# Side-chain replacements in a minibinder against VCH-CASS1

The target is the bacterial integron cassette protein VCH-CASS1 chain domain-containing protein.

Target sequence: MKSVDYLVRVHLLPQDLALAIKDENDRLYDTAKLYSFLIESNLLWRVWSIDTYGRVWVEINFVNDDDEEEFHTLMLDPGTYKEVEYDTYQVLET

Starting binder sequence: MIELAAVFKLPDGSEVVFSVNDNGETIVQVFRKGQIVYVEKLIDFSVDDIPEILRYIIEEILN

All structures and binding outcomes described here come from computational prediction, and none has been measured.

## 1. P11K

The first candidate replaces binder Pro11, a loop residue resting against target Val91 and Thr94, with lysine. Predicted binding is unchanged. Lys11 lies against target Glu93 instead, so it may simply exchange one modest contact for another. The starting design remains the template, which changes only when a candidate improves on it.

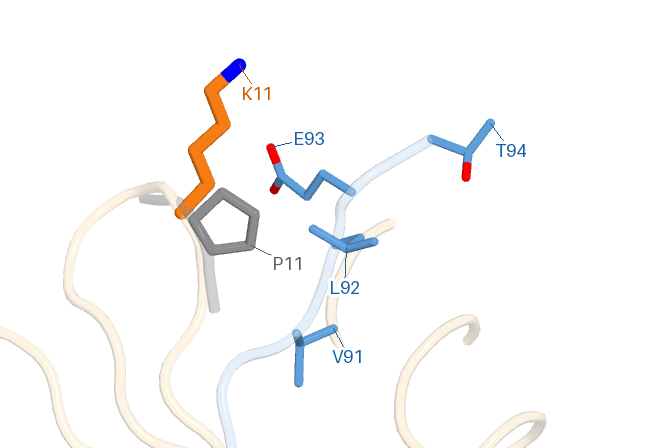
P11K is shown with the old side chain in gray, the new one in orange, and target Val91, Leu92, Glu93 and Thr94 in blue. Dashes in these pictures mark polar contacts in a single prediction; the text follows the consensus of the predictions, so the two can differ.

## 2. A5V and Q35I

Binder loop residue Ala5 forms backbone hydrogen bonds with target Glu85 and Asp87, while Gln35, in the binder's fourth strand, contacts target Asn61 and Phe71. The pair is predicted to be tolerated, without gain. Val5 reaches target Leu44, Val84 and Tyr86, and Ile35 adds target Glu59. Losing the Glu85 bond and binder Ser19's contact with Leu44 may offset this extra packing.

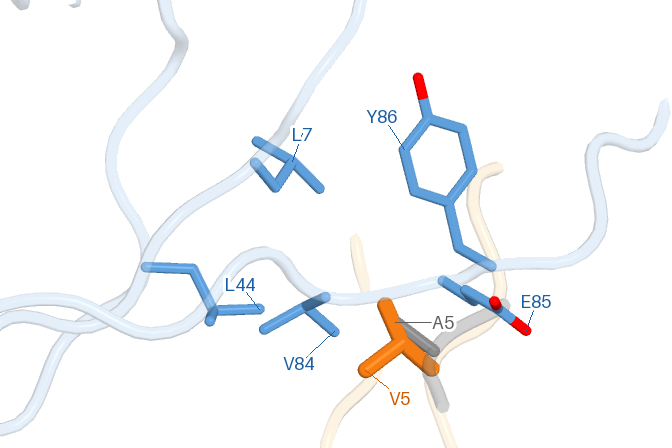
A5V is shown with target Leu7, Leu44, Val84, Glu85 and Tyr86.

## 3. K9S and L10Y

In the binder's first strand, Lys9 lies along target Thr88 and Gln90 and bonds through its backbone to Tyr89 and Val91. Binder Leu10 also touches Val91. The predicted effect is neutral. Ser9 loses the side-chain contacts but keeps the bonds, and Tyr10 still meets Val91, although binder Pro11 no longer does. Backbone pairing probably matters more here than side-chain identity.

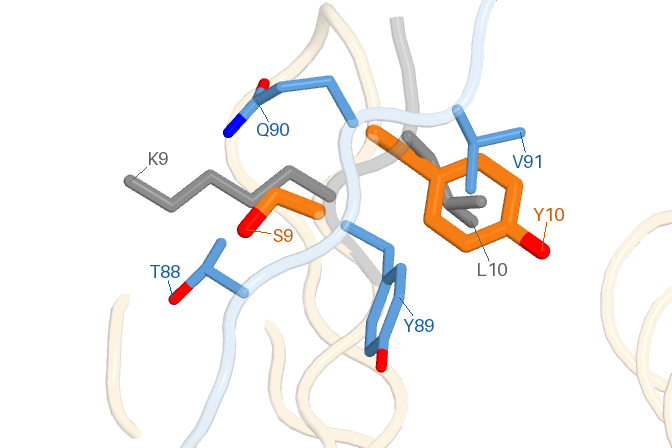
K9S and L10Y appear beside target Thr88, Tyr89, Gln90 and Val91.

## 4. P11R and S19V

Arginine replaces binder Pro11, next to target Val91 and Thr94, and valine replaces second-strand Ser19, next to target Leu44. Predicted binding is weaker. Arg11 only grazes Val91, while Val19 keeps the Leu44 contact. Reduced loop packing or a poorer fit of the branched valine could contribute, but the replacements cannot be separated.

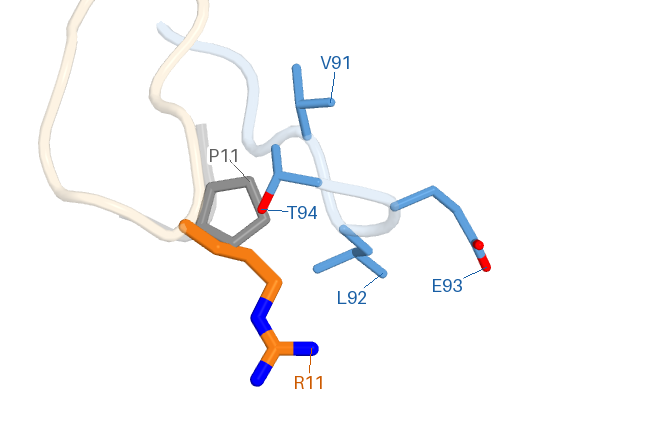
P11R is shown with target Val91, Leu92, Glu93 and Thr94.

## 5. K33R

Binder Lys33, a loop residue with no consistent target contact, becomes arginine. The replacement is predicted to be tolerated. Arg33 keeps the positive charge and likewise stays clear of the target, which probably explains the lack of change.

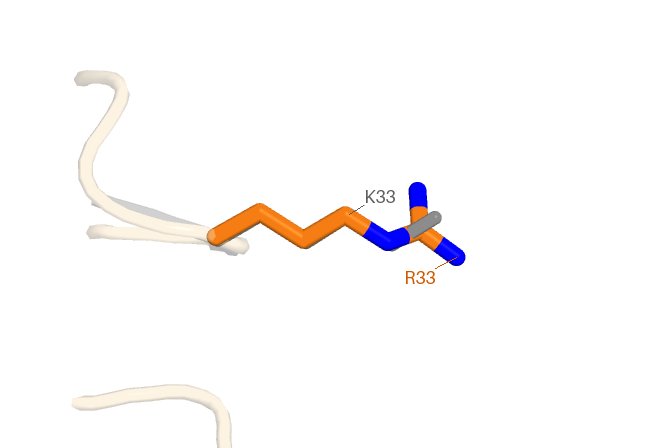
K33R is shown with no target residue near enough to draw.

## 6. P11K and E15D

This candidate combines lysine at binder Pro11, which touches target Val91 and Thr94, with aspartate at second-strand Glu15, which forms a salt bridge with target Arg46. The predicted effect is positive, and both replacements enter the template.

Lys11 only brushes Val91 and Thr94, and the shorter Asp15 gives up the salt bridge. Since P11K alone is neutral, the gain appears to depend on E15D, by itself or together with Lys11. The contacts do not explain the improvement.

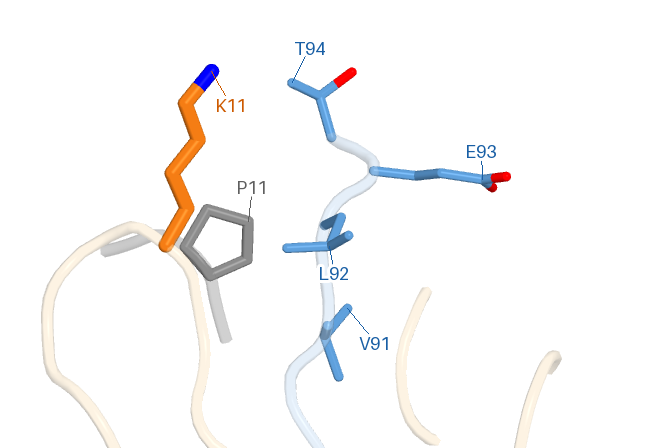
P11K appears beside target Val91, Leu92, Glu93 and Thr94.

## 7. K33R

Arginine again replaces binder Lys33, which in the new template lightly touches target Glu59. Predicted binding stays level. Arg33 skims target Arg46 and Glu59 without forming a salt bridge, suggesting that it is too peripheral to matter.

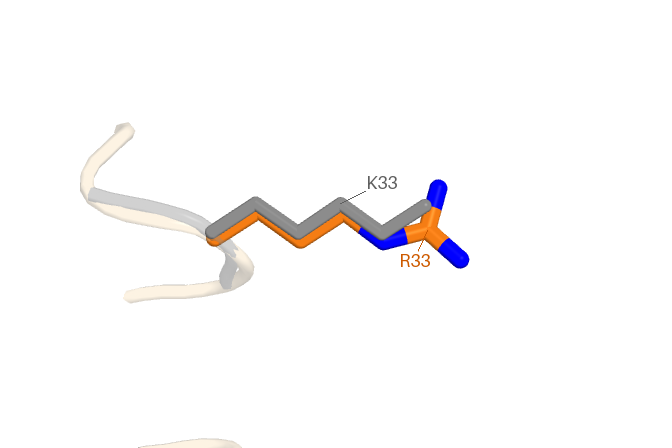
K33R is shown without target residues, as none is close enough.

## 8. Q29W

Binder Gln29, in the third strand, sits against target Leu43 and Leu44 and hydrogen-bonds to the Leu44 backbone. Tryptophan here is predicted to be severely damaging, and the binder can no longer be placed reliably on the target. The large, rigid ring probably cannot fit this space or reproduce the bond made by glutamine's slender amide. The template keeps Gln29.

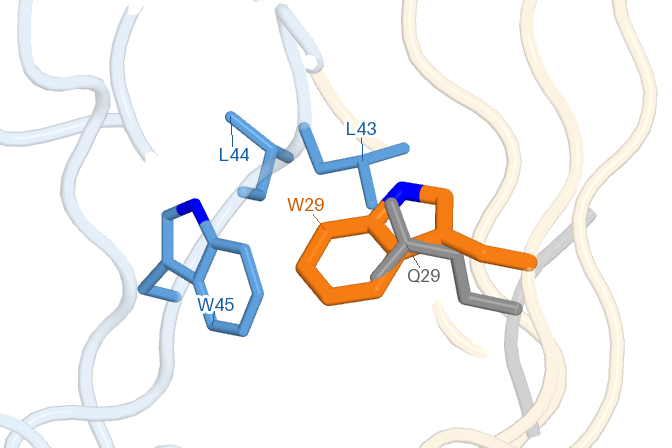
Q29W is shown with target Leu43, Leu44 and Trp45.

## 9. A5P

Proline replaces binder Ala5, which now touches target Tyr86 and shares a backbone hydrogen bond with Asp87. Predicted binding is stronger, and this candidate becomes the template.

Pro5 keeps the bond and rests on target Val84. Elsewhere, binder Ile2 gains contact with target Tyr89 and the backbone of binder Asp22 bonds to target Asn42, while binder Val20 loses its bond to target Arg9. Proline restricts backbone rotation, so it may hold the loop in a shape suited to pairing with the target strand. Valine, tried here alongside Q35I, imposes less restraint.

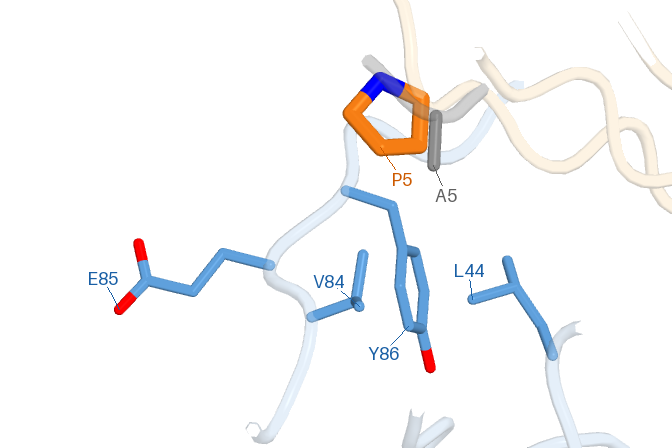
A5P appears with target Leu44, Val84, Glu85 and Tyr86.

## 10. N23H and E60H

Histidine replaces both binder Asn23, in a loop grazing target Asn42, and Glu60, a helix residue without regular target contact. The predicted effect is neutral. Neither histidine engages the target further. Packing against Asn42 shifts from binder Asn21 to Asp22, which adds a hydrogen bond, while binder Lys11 loses target Thr94. These changes may balance out.

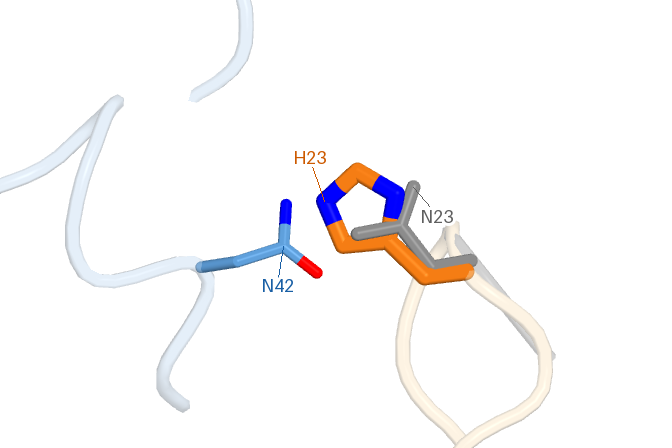
N23H is shown beside target Asn42.

## 11. V17T

Binder Val17, in the second strand, makes a hydrophobic contact with target Leu7. With threonine in its place, predicted binding is weaker. Thr17 only brushes target Leu7 and Leu44, and a new contact between binder Ile58 and target Thr94 does not compensate. Threonine resembles valine in shape but swaps a methyl for a hydroxyl, so the likely cost is polarity against a nonpolar patch.

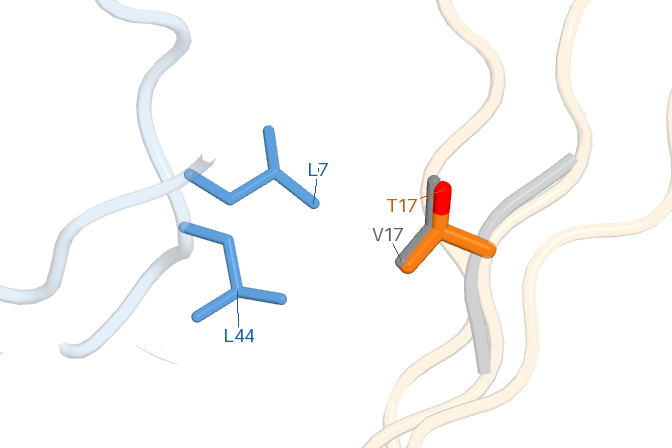
V17T is shown with target Leu7 and Leu44.

## 12. I43D

Aspartate replaces binder Ile43, a loop residue outside the interface. Predicted binding is unaffected. Asp43 also finds no target partner, which probably explains why even a switch from hydrophobic to charged has little consequence.

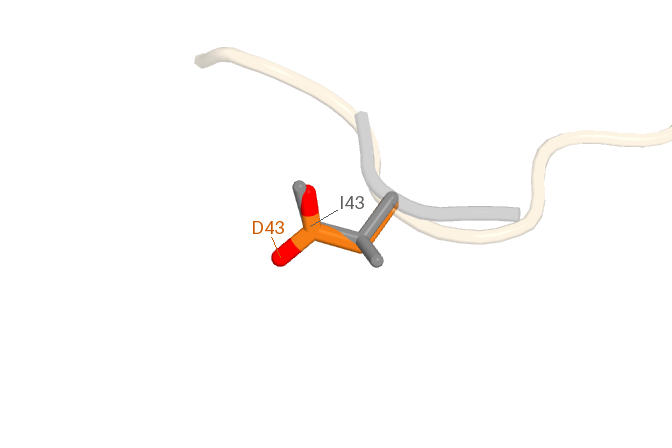
I43D appears with no target residue in drawing range.

## 13. V37I

Binder Val37 lies in the fourth strand without a persistent target contact. Isoleucine is predicted to be tolerated. Its added carbon does not engage the target, and binder Lys11 loses its contact with target Thr94, suggesting that this contact is dispensable.

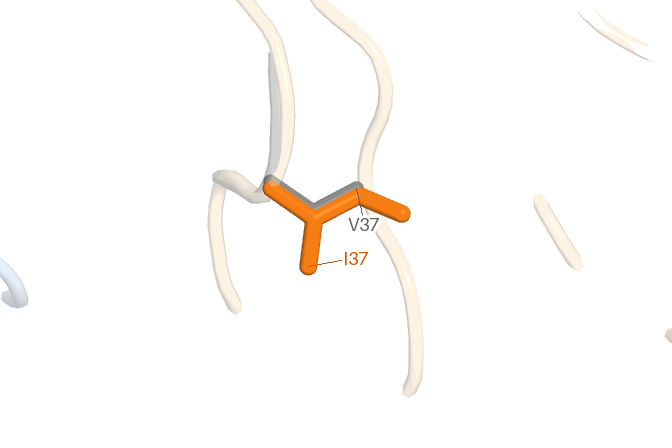
V37I is shown with no target residue close enough to include.

## 14. E3W and D22W

Tryptophan replaces two binder loop residues: Glu3, which skims target Asp87 and Tyr89, and Asp22, whose backbone bonds to target Asn42. The predicted effect is negative. Trp3 remains marginal, whereas Trp22 lies against target Arg9, His11 and Asn42 and hydrogen-bonds to Asn42. The added contacts do not explain the decline. Removing negative charge near Arg9 might, but neither replacement is tested alone.

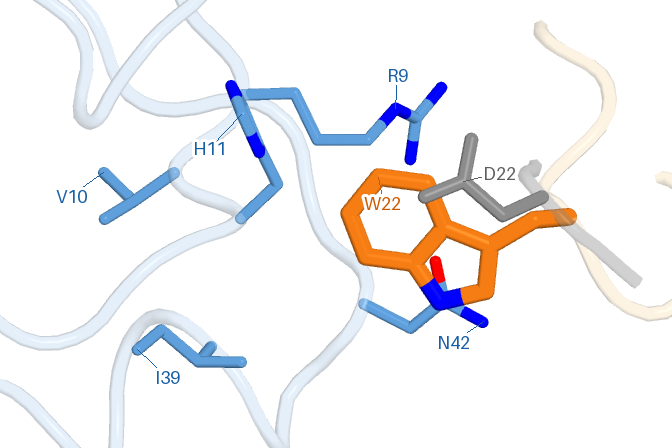
D22W is shown with target Arg9, Val10, His11, Ile39 and Asn42.

## 15. V16A and N23H

Binder Val16, in the second strand, has no regular target partner, and binder Asn23 only grazes target Asn42. Replacing both leaves predicted binding about the same. Ala16 and His23 remain equally peripheral. Gains by binder Pro5 at target Tyr86 and binder Asp22 at Asn42 may cancel the contacts lost by binder Ser19 and Asn21.

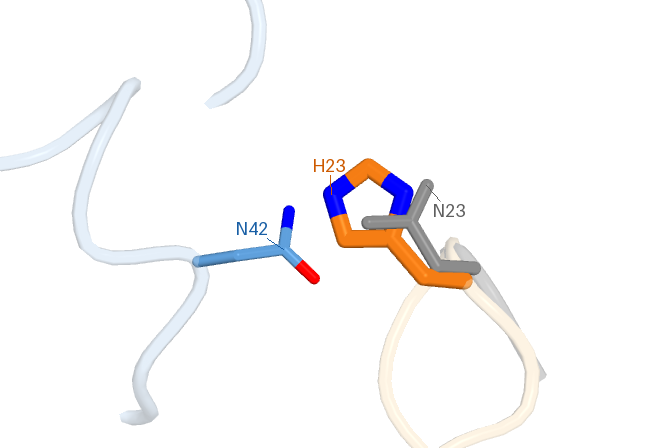
N23H appears next to target Asn42.

## 16. M1G and G34P

Binder Met1 lightly touches target Tyr89, and binder loop residue Gly34 skims target Arg46 and Glu59. Together, the replacements are predicted to be damaging. Gly1 stays near Tyr89, Pro34 presses on Glu59, and binder Lys11 loses target Thr94. Glycine permits backbone angles that proline cannot adopt, so strain at position 34 is plausible, although this pair alone cannot establish it.

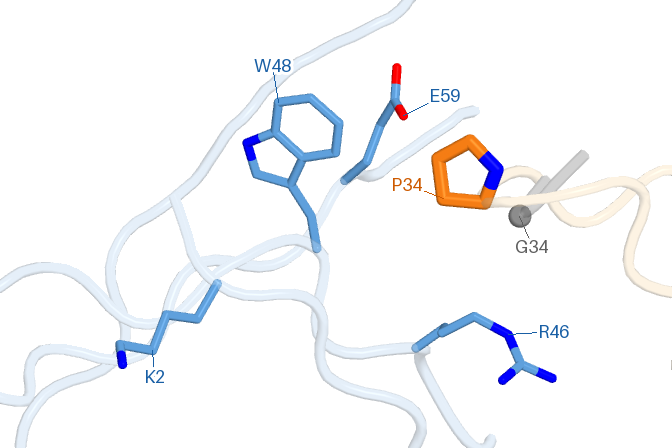
G34P is shown with target Lys2, Arg46, Trp48 and Glu59.

## 17. M1G

Binder Met1, with its faint contact to target Tyr89, is now replaced alone. The predicted effect is neutral. Gly1 has no lasting target contact, while binder Ile58 gains one with target Thr94. Methionine thus seems dispensable, which points to G34P as the likely liability in the preceding candidate.

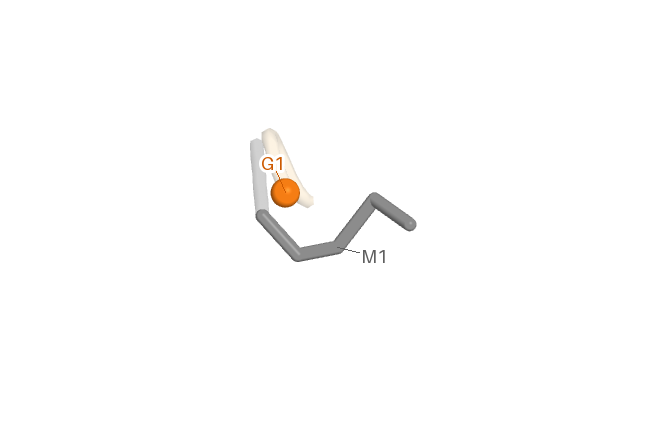
M1G is shown with no target residue near enough to draw.

## 18. G13M

Methionine replaces binder Gly13, a second-strand residue that does not engage the target. Predicted binding holds steady. Binder Asp22 gains some packing against target Asn42, but Met13 finds no consistent partner, so its added bulk probably goes unused.

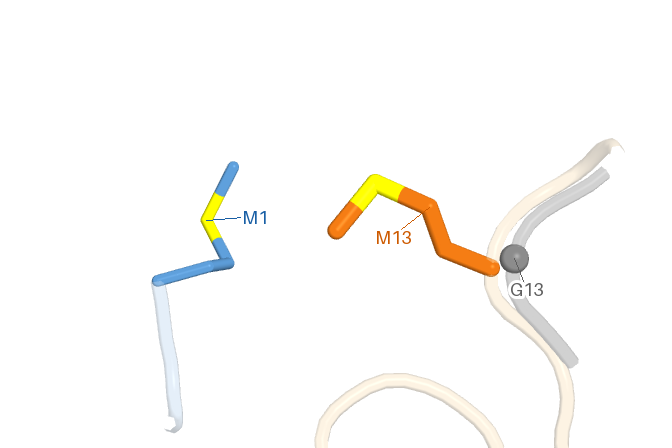
G13M is shown with the target's Met1.

## 19. V7Y and V39Y

Binder Val7, in the first strand, rests on target Tyr86 and pairs with the backbone of Asp87 and Tyr89. Binder Val39, in the fourth strand, contacts target Leu43. With tyrosine at both positions, predicted binding is weaker.

Those contacts persist and Tyr7 adds target Leu7 and Thr88, but binder Lys11 and Ser19 lose target Thr94 and Leu44, respectively. One or both rings may crowd the interface.

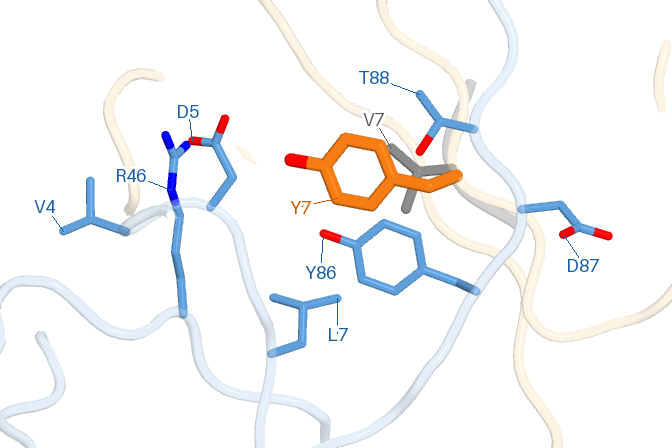
V7Y is shown with nearby target residues including Leu7, Tyr86, Asp87 and Thr88.

## Final design and target preferences

The best design is candidate 9, which carries A5P, P11K and E15D. Its predicted binding is much stronger than that of the starting design, and its interface is modelled with confidence.

Final binder sequence: MIELPAVFKLKDGSDVVFSVNDNGETIVQVFRKGQIVYVEKLIDFSVDDIPEILRYIIEEILN

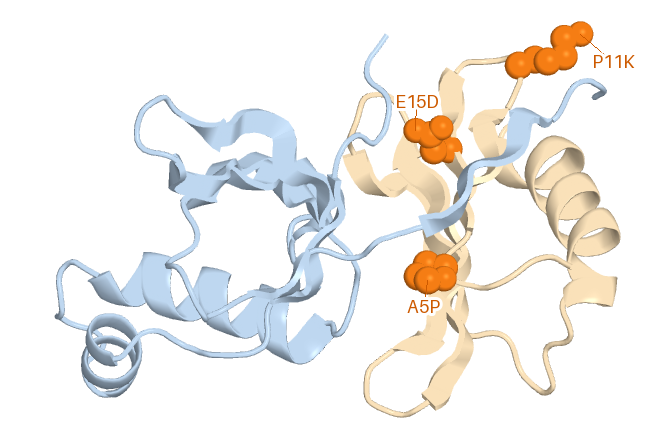
The final complex is shown with the target in pale blue, the binder in pale orange, and side chains that differ from the start as orange spheres.

The predictions favor a binder that pairs with the target's strand, using the backbone of binder positions 5, 7 and 9 to bond to target Asp87, Tyr89 and Val91. Proline suits position 5, while binder Val7 and Phe8 supply hydrophobic contact with target Tyr86, Tyr89 and Val91. Side chains at binder positions 9 and 10 appear more forgiving. Aspartate is favored at position 15 alongside Lys11, despite the lost salt bridge.

Across the binder's sheet, the predictions favor nonpolar Val17 against target Leu7 and a slim hydrogen-bonding side chain, Gln29, at target Leu44. Binder Gln35, Ile36 and Val39 extend the interface over target Asn61, Phe71, Trp45 and Leu43.

The predictions disfavor tryptophan at binder position 29 most strongly, along with a polar residue at 17 and probably proline at 34. The pairs P11R with S19V, E3W with D22W, and V7Y with V39Y are also disfavored. Overall, they favor compact side chains and preserved backbone pairing over large rings that merely add contact.